Q: How does a small helical binder hold on to a site where positive charges lie beside prolines and aromatic rings? The target is the cyanobacterial large ribosomal subunit protein bL25, and the binder has 70 residues.

Target sequence: MALTVETKKRPEGSKPKALRRAGFIPANLYGHNGRESISLVVDAKVVERLLKAAAVKKTEIELNIPELEWTGKTILQEVQIHPAKGTPYHISFLATAKG

Starting binder: NEEDEAAVDFVKDVAEDLSLPEAIEIIIEFLKRRSRRMRRFLAREVADFYRKRGEEEKARKFLEAFRKIQ

Modelled complex:
Amino acid sequence: MALTVETKKRPEGSKPKALRRAGFIPANLYGHNGRESISLVVDAKVVERLLKAAAVKKTEIELNIPELEWTGKTILQEVQIHPAKGTPYHISFLATAKG
Amino acid sequence: NEEDEAAVDFVKDVAEDLSLPEAIEIIIEFLKRRSRRMRRFLAREVADFYRKRGEEEKARKFLEAFRKIQ
């Protein structure tokens, strides 16, 4: 099963609670360009499918950020779960290779 | 570095978004997976975040929880 994840840049100044109400999970990408970290949001339904299909720190995921014309190979580096709700709270993607 | 910046953003989001008990639970678990240096650095960032908002009691209680994992 090939895993491609479509993402969007996180809107400047957006609040986590509002993002979740709109159906998005906060995320980030790092390791793609030196010290740079990109703040992203991912559709919550996509996140649910991703977590059922992928192993943390193992499964290769092709991450796509159309707004930046960026696509690259990553892994789920970390996933934080809301302690009371048990739902995904935040996701970190780590770029793994040049291509 | 890029991991440091992402970590700071994450803990501040949690502190802003969640109640103190929930924020402590997520942040403390996150800190356990970080180096000793990063734990101290991030704990200061969280405490400073609360203080800037006038929430000294939350800062104190958070630091109390942090000291238990030092």

A: It has to pair with the charges while covering the nonpolar surfaces. All structures and outcomes discussed here come from computation, not from measurement. Each design is compared with the template, meaning the best binder so far, and edits always refer to the binder.

Q: What does F10Y/E22D do to the starting binder?

A: F10, in helix 1, rests against target Q80, Y89 and H90, while E22, in helix 2, touches target P83. The pair is predicted to be harmful. No reliable bound arrangement emerges, and this design cannot separate the effects of the two edits.

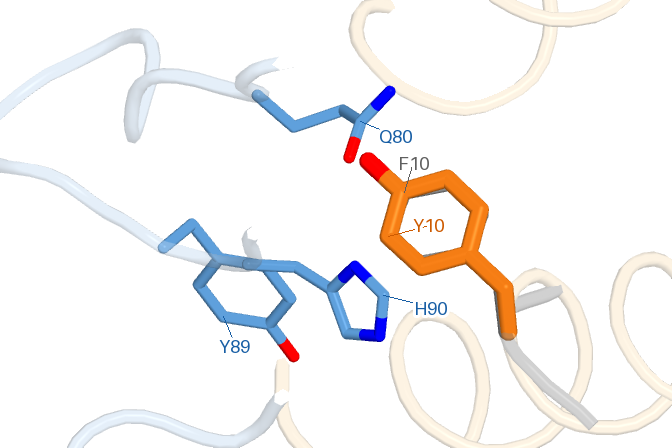
F10Y is overlaid on the template's pose, with the old side chain gray, the new one orange, and target Q80, Y89 and H90 blue. Dashes in these pictures mark polar contacts in a single prediction; the text goes by what most predictions agree on, which may be fewer bonds.

Q: And E22S by itself?

A: This replaces the glutamate lying against target P83, and it is expected to hurt. The binder's placement becomes uncertain. Serine may be too small, or the negative charge may matter, although contact with a proline does not explain why it would.

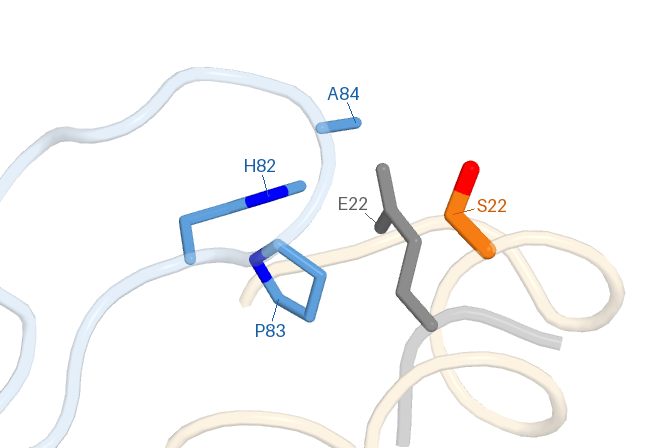
E22S is shown with target H82, P83 and A84.

Q: How about D17Y?

A: In helix 1, D17 forms a salt bridge with target R20, hydrogen bonds to target Y89, and touches both that ring and target P16. Tyrosine is predicted to be harmful here. The complex is not modelled with confidence, plausibly because a bulky neutral ring cannot replace the charge pair.

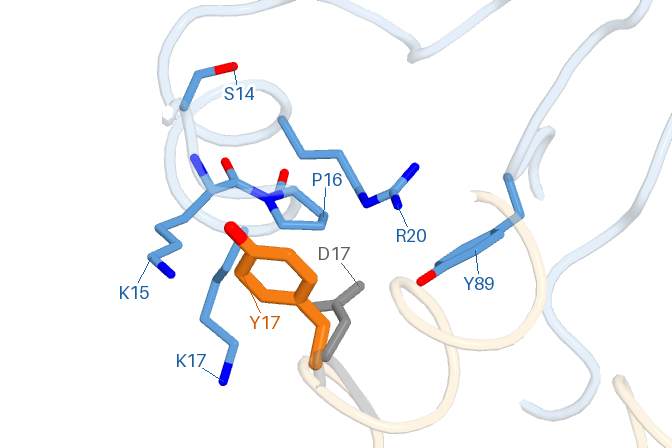
D17Y is overlaid on the template's pose near target K15, P16, K17, R20 and Y89.

Q: What happens with F10R/L18V?

A: Both F10 and the loop residue L18 lean on target Y89, and F10 also meets target Q80 and H90. These edits are expected to hurt, leaving no dependable pose. Together they probably reduce the nonpolar cover around that tyrosine.

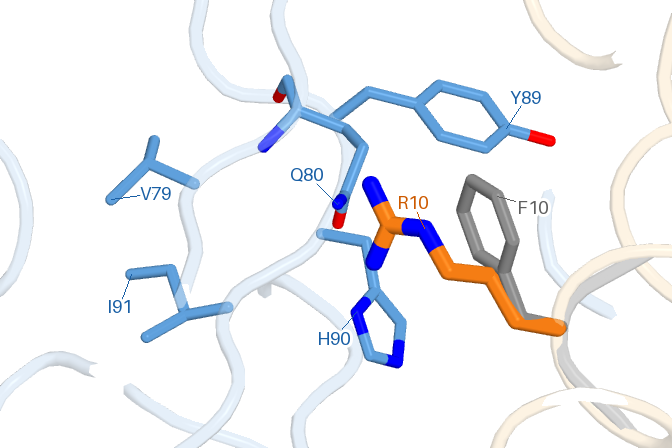
F10R is overlaid on the template's pose near target Q80, Y89 and H90.

Q: What about F10N alone?

A: Replacing the ring that meets target Q80, Y89 and H90 is predicted to be harmful. New contacts cannot be assigned reliably, but a small polar amide seems a poor match for that largely aromatic patch.

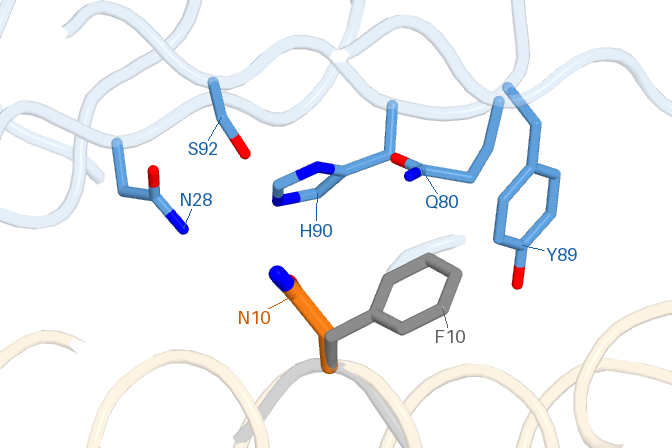
F10N is overlaid on the template's pose among target N28, Q80, Y89, H90 and S92.

Q: How does E2Y/D17E fare?

A: E2, in the opening loop, touches target Y30, R35 and E36, and D17 engages target P16, R20 and Y89. The combination is predicted to be helpful and becomes the template. Y2 lies against target R35 and E36. E17 keeps the salt bridge and hydrogen bond and adds packing against target K17 and R20, while binder L18 gains target H82. Glutamate's longer reach may suit the site, though neither edit is isolated.

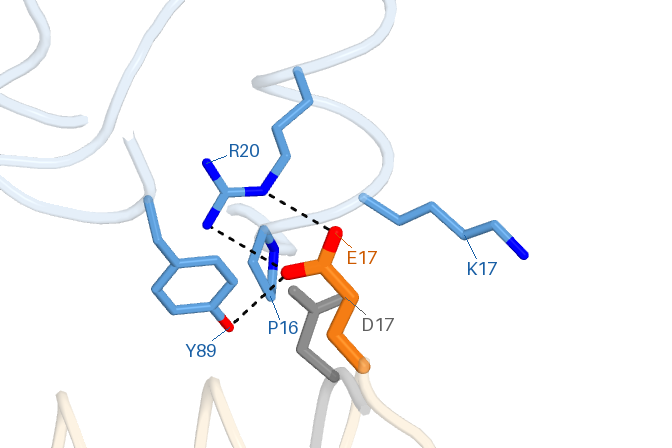
D17E is shown with target P16, K17, R20 and Y89.

Q: What does N1Q do on that template?

A: N1, at the tip of the chain, only grazes target R35. The edit is expected to hurt badly, and the binder has no well-defined placement. So faint a contact does not explain the result.

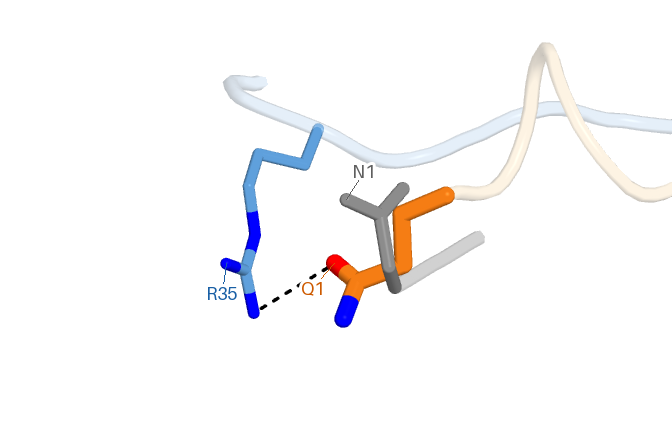
N1Q is shown with target R35.

Q: And D9E/I26L?

A: D9, in helix 1, has no lasting target contact, and I26, in helix 2, sits against target Q80, P83 and Y89. This pair is expected to help greatly, so both edits join the template. E9 forms a salt bridge with target R10 and a hydrogen bond to target S39, while L26 keeps the same neighbours. Extra reach at 9 is a plausible cause, but leucine's shape could also contribute.

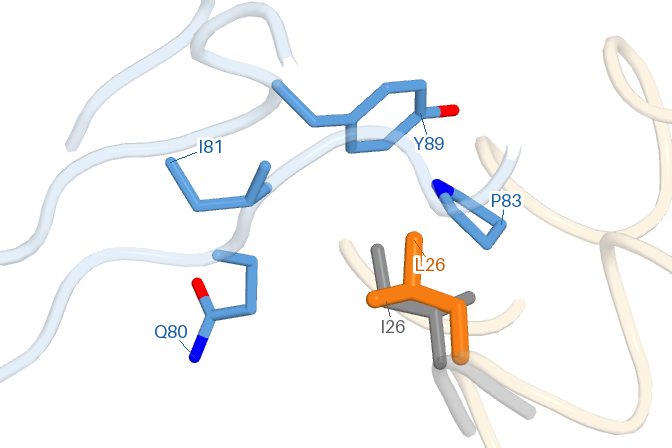
I26L is shown with target Q80, I81, P83 and Y89.

Q: What follows from L26E?

A: Swapping out the leucine that covers target Q80, P83 and Y89 is predicted to be very harmful. No trustworthy pose remains. A carboxylate there would probably have to shed water without gaining a positive partner.

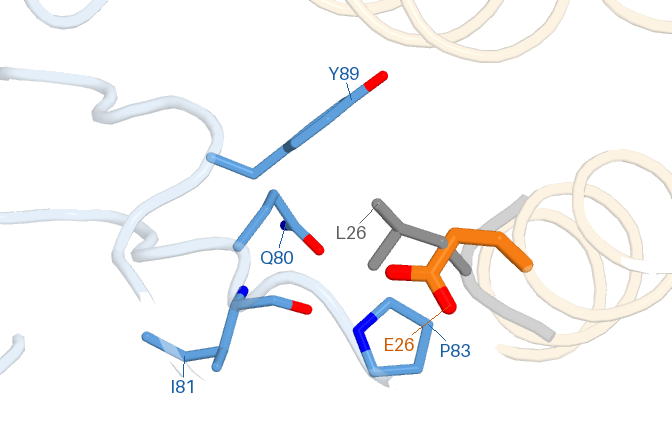
L26E is shown with target Q80, I81, P83 and Y89.

Q: How does D13Y compare with the template?

A: D13, in helix 1, makes a salt bridge with target R10, touches target P16 and has a backbone hydrogen bond to target Y89. The edit is expected to hurt substantially. Y13 keeps the backbone bond, hydrogen bonds to target R10 and lies against target R10, P16 and P26. Binder Y2 and A6 also gain target L94 and Y30, respectively. The added contacts apparently cannot make up for losing aspartate's charge pairing.

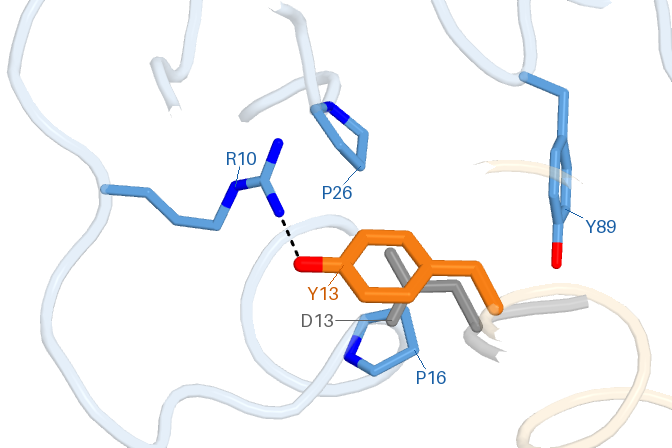
D13Y is shown with target R10, P16, P26 and Y89.

Q: What about A6L?

A: A6, in helix 1, sets its methyl group against target N28. Leucine is predicted to be strongly harmful. It reaches target N28, Y30 and S37, and binder E22 gains target A84, but binder E3 loses target Y30. The extra bulk may shift how the helix sits.

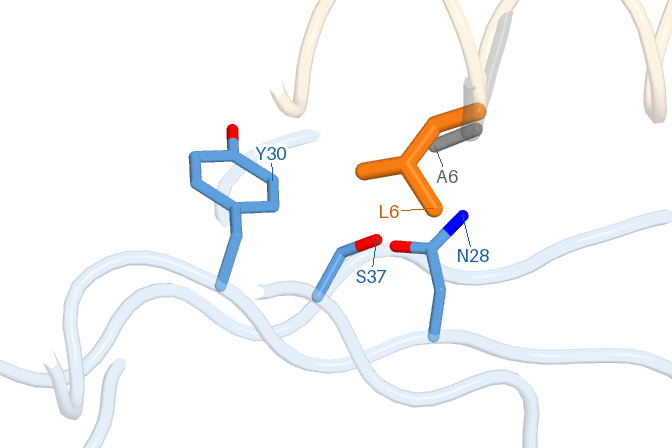
A6L is shown with target N28, Y30 and S37.

Q: And A6K/F30L?

A: A6 touches target N28, while F30, in helix 2, just brushes target E78 and Q80. The edits are expected to hurt a great deal. K6 meets target Y30 and S37, L30 makes no persistent contact, and binder E3 again loses target Y30. Crowding at 6 would fit, but F30L may share the blame.

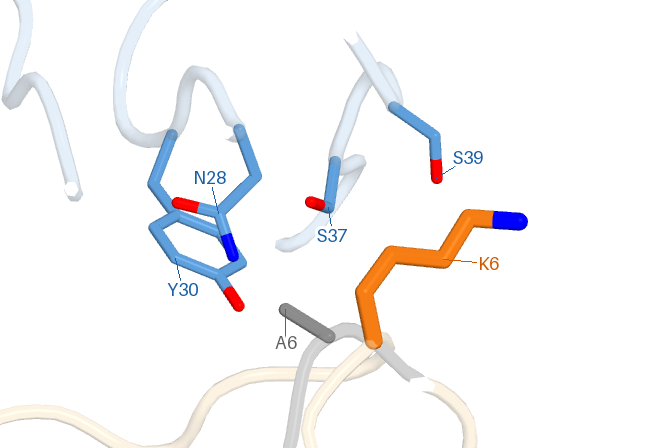
A6K is shown with target N28, Y30, S37 and S39.

Q: What does F10D do?

A: F10 still lies across target Q80, Y89 and H90, and aspartate in its place is predicted to be highly harmful. The binder finds no convincing position. As with asparagine, lost ring packing is a likely cause, perhaps compounded by burying a charge.

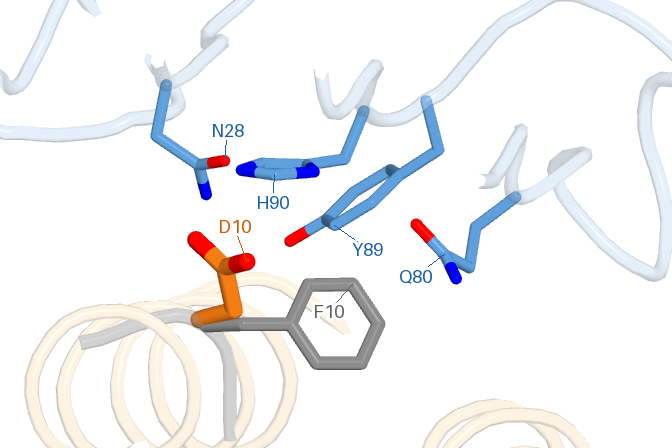
F10D is overlaid on the template's pose near target N28, Q80, Y89 and H90.

Q: How about E9W/D13E?

A: Both old residues pair with target R10. E9 also bonds to target S39, and D13 contacts target P16 and Y89. This design is expected to hurt severely. W9 has no stable partner, and E13 retains target R10 and P16 but loses the backbone bond to target Y89. Binder V14 loses its own backbone bond to that tyrosine, and binder A6 leaves target N28. Either edit could be disturbing this polar network.

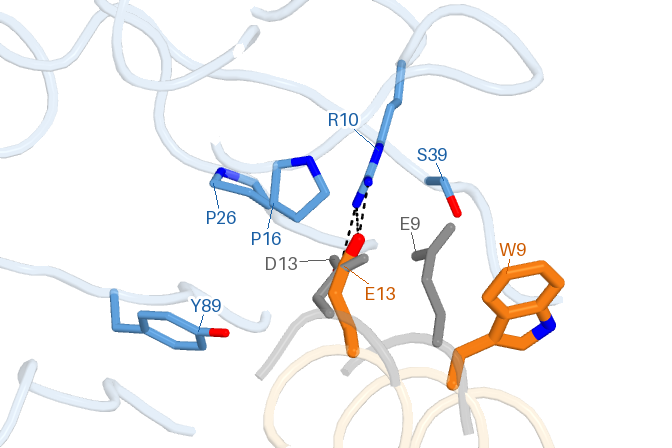
E9W and D13E are shown with target R10, P16, P26, S39 and Y89.

Q: What happens with F10L/L26W?

A: F10 and L26 share target Q80 and Y89, and also touch target H90 and P83, respectively. Changing both is predicted to be very harmful. L10 keeps the same partners. W26 touches target Q80 and P83 and hydrogen bonds to the backbone of target I81, but gives up target Y89, while binder E25 loses target P83. The indole may be too large, the leucine too small, or both.

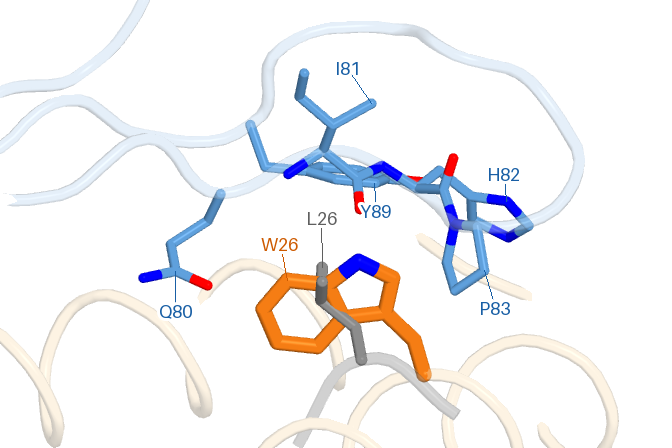
L26W is shown with target Q80, I81, H82, P83 and Y89.

Q: And E22D on its own?

A: E22 rests on target P83. Shortening it is expected to help, and the edit enters the template. D22 still touches that proline, and binder A6 loses target N28, so the contacts offer no clear reason. The result casts suspicion on F10Y in the earlier pairing, although the template was different then.

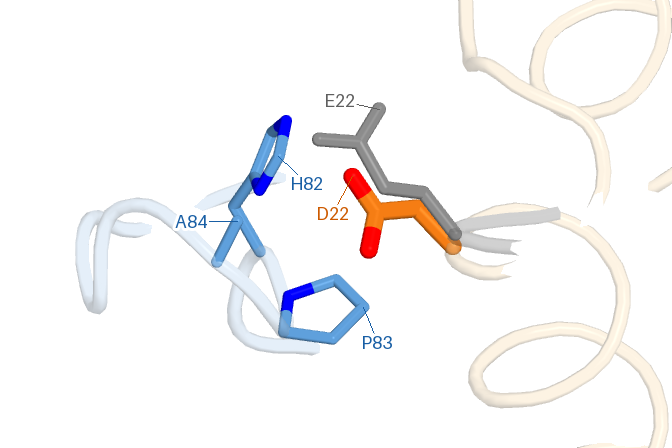
E22D is shown with target H82, P83 and A84.

Q: What does E17Q do?

A: E17 lies among target P16, K17, R20 and Y89, with a salt bridge to the arginine and a hydrogen bond to the tyrosine. The amide is predicted to be severely harmful. Q17 touches only target K17. Binder D13 turns from target R10 to R20, trading its backbone bond to target Y89 for another hydrogen bond and packing there, and binder E9 loses target S39. Since the size hardly changes, the missing charge is the likely cause.

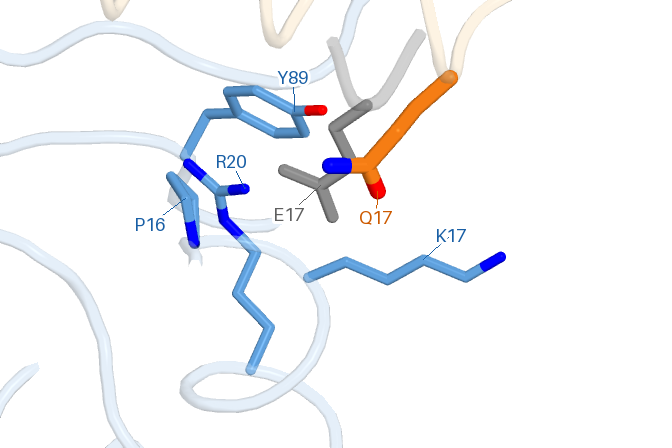
E17Q is shown with target P16, K17, R20 and Y89.

Q: Which design ranks best overall?

A: The one carrying E2Y/D9E/D17E/E22D/I26L. It is predicted to bind far better than the starting binder, with a confidently modelled interface.

Its sequence: NYEDEAAVEFVKDVAEELSLPDAIELIIEFLKRRSRRMRRFLAREVADFYRKRGEEEKARKFLEAFRKIQ

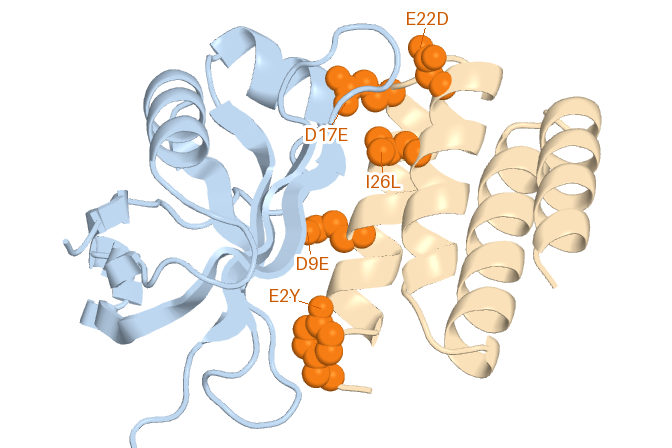
The whole final complex has the target in pale blue and the binder in pale orange, with side chains that differ from the start as orange spheres.

Q: So what does this target want from a binder?

A: The predictions favor a nonpolar centre bordered by acids. Binder F10, V14, L18 and L26 surround target Y89, with phenylalanine preferred at 10 and a medium aliphatic side chain at 26. Binder E9 and D13 pair with target R10, binder E16 with target K15, and binder E17 with target R20. Around them, binder Y2 covers target Y30 and R35, binder D22 and E25 meet target P83, and binder R34 pairs with target E78.

The predictions disfavor polar or charged replacements at binder position 10, an acid at 26, bulk at 6, glutamine at 1, and loss of the acids at 13, 17 or 22. A larger side chain that touches more of the target can still weaken predicted binding.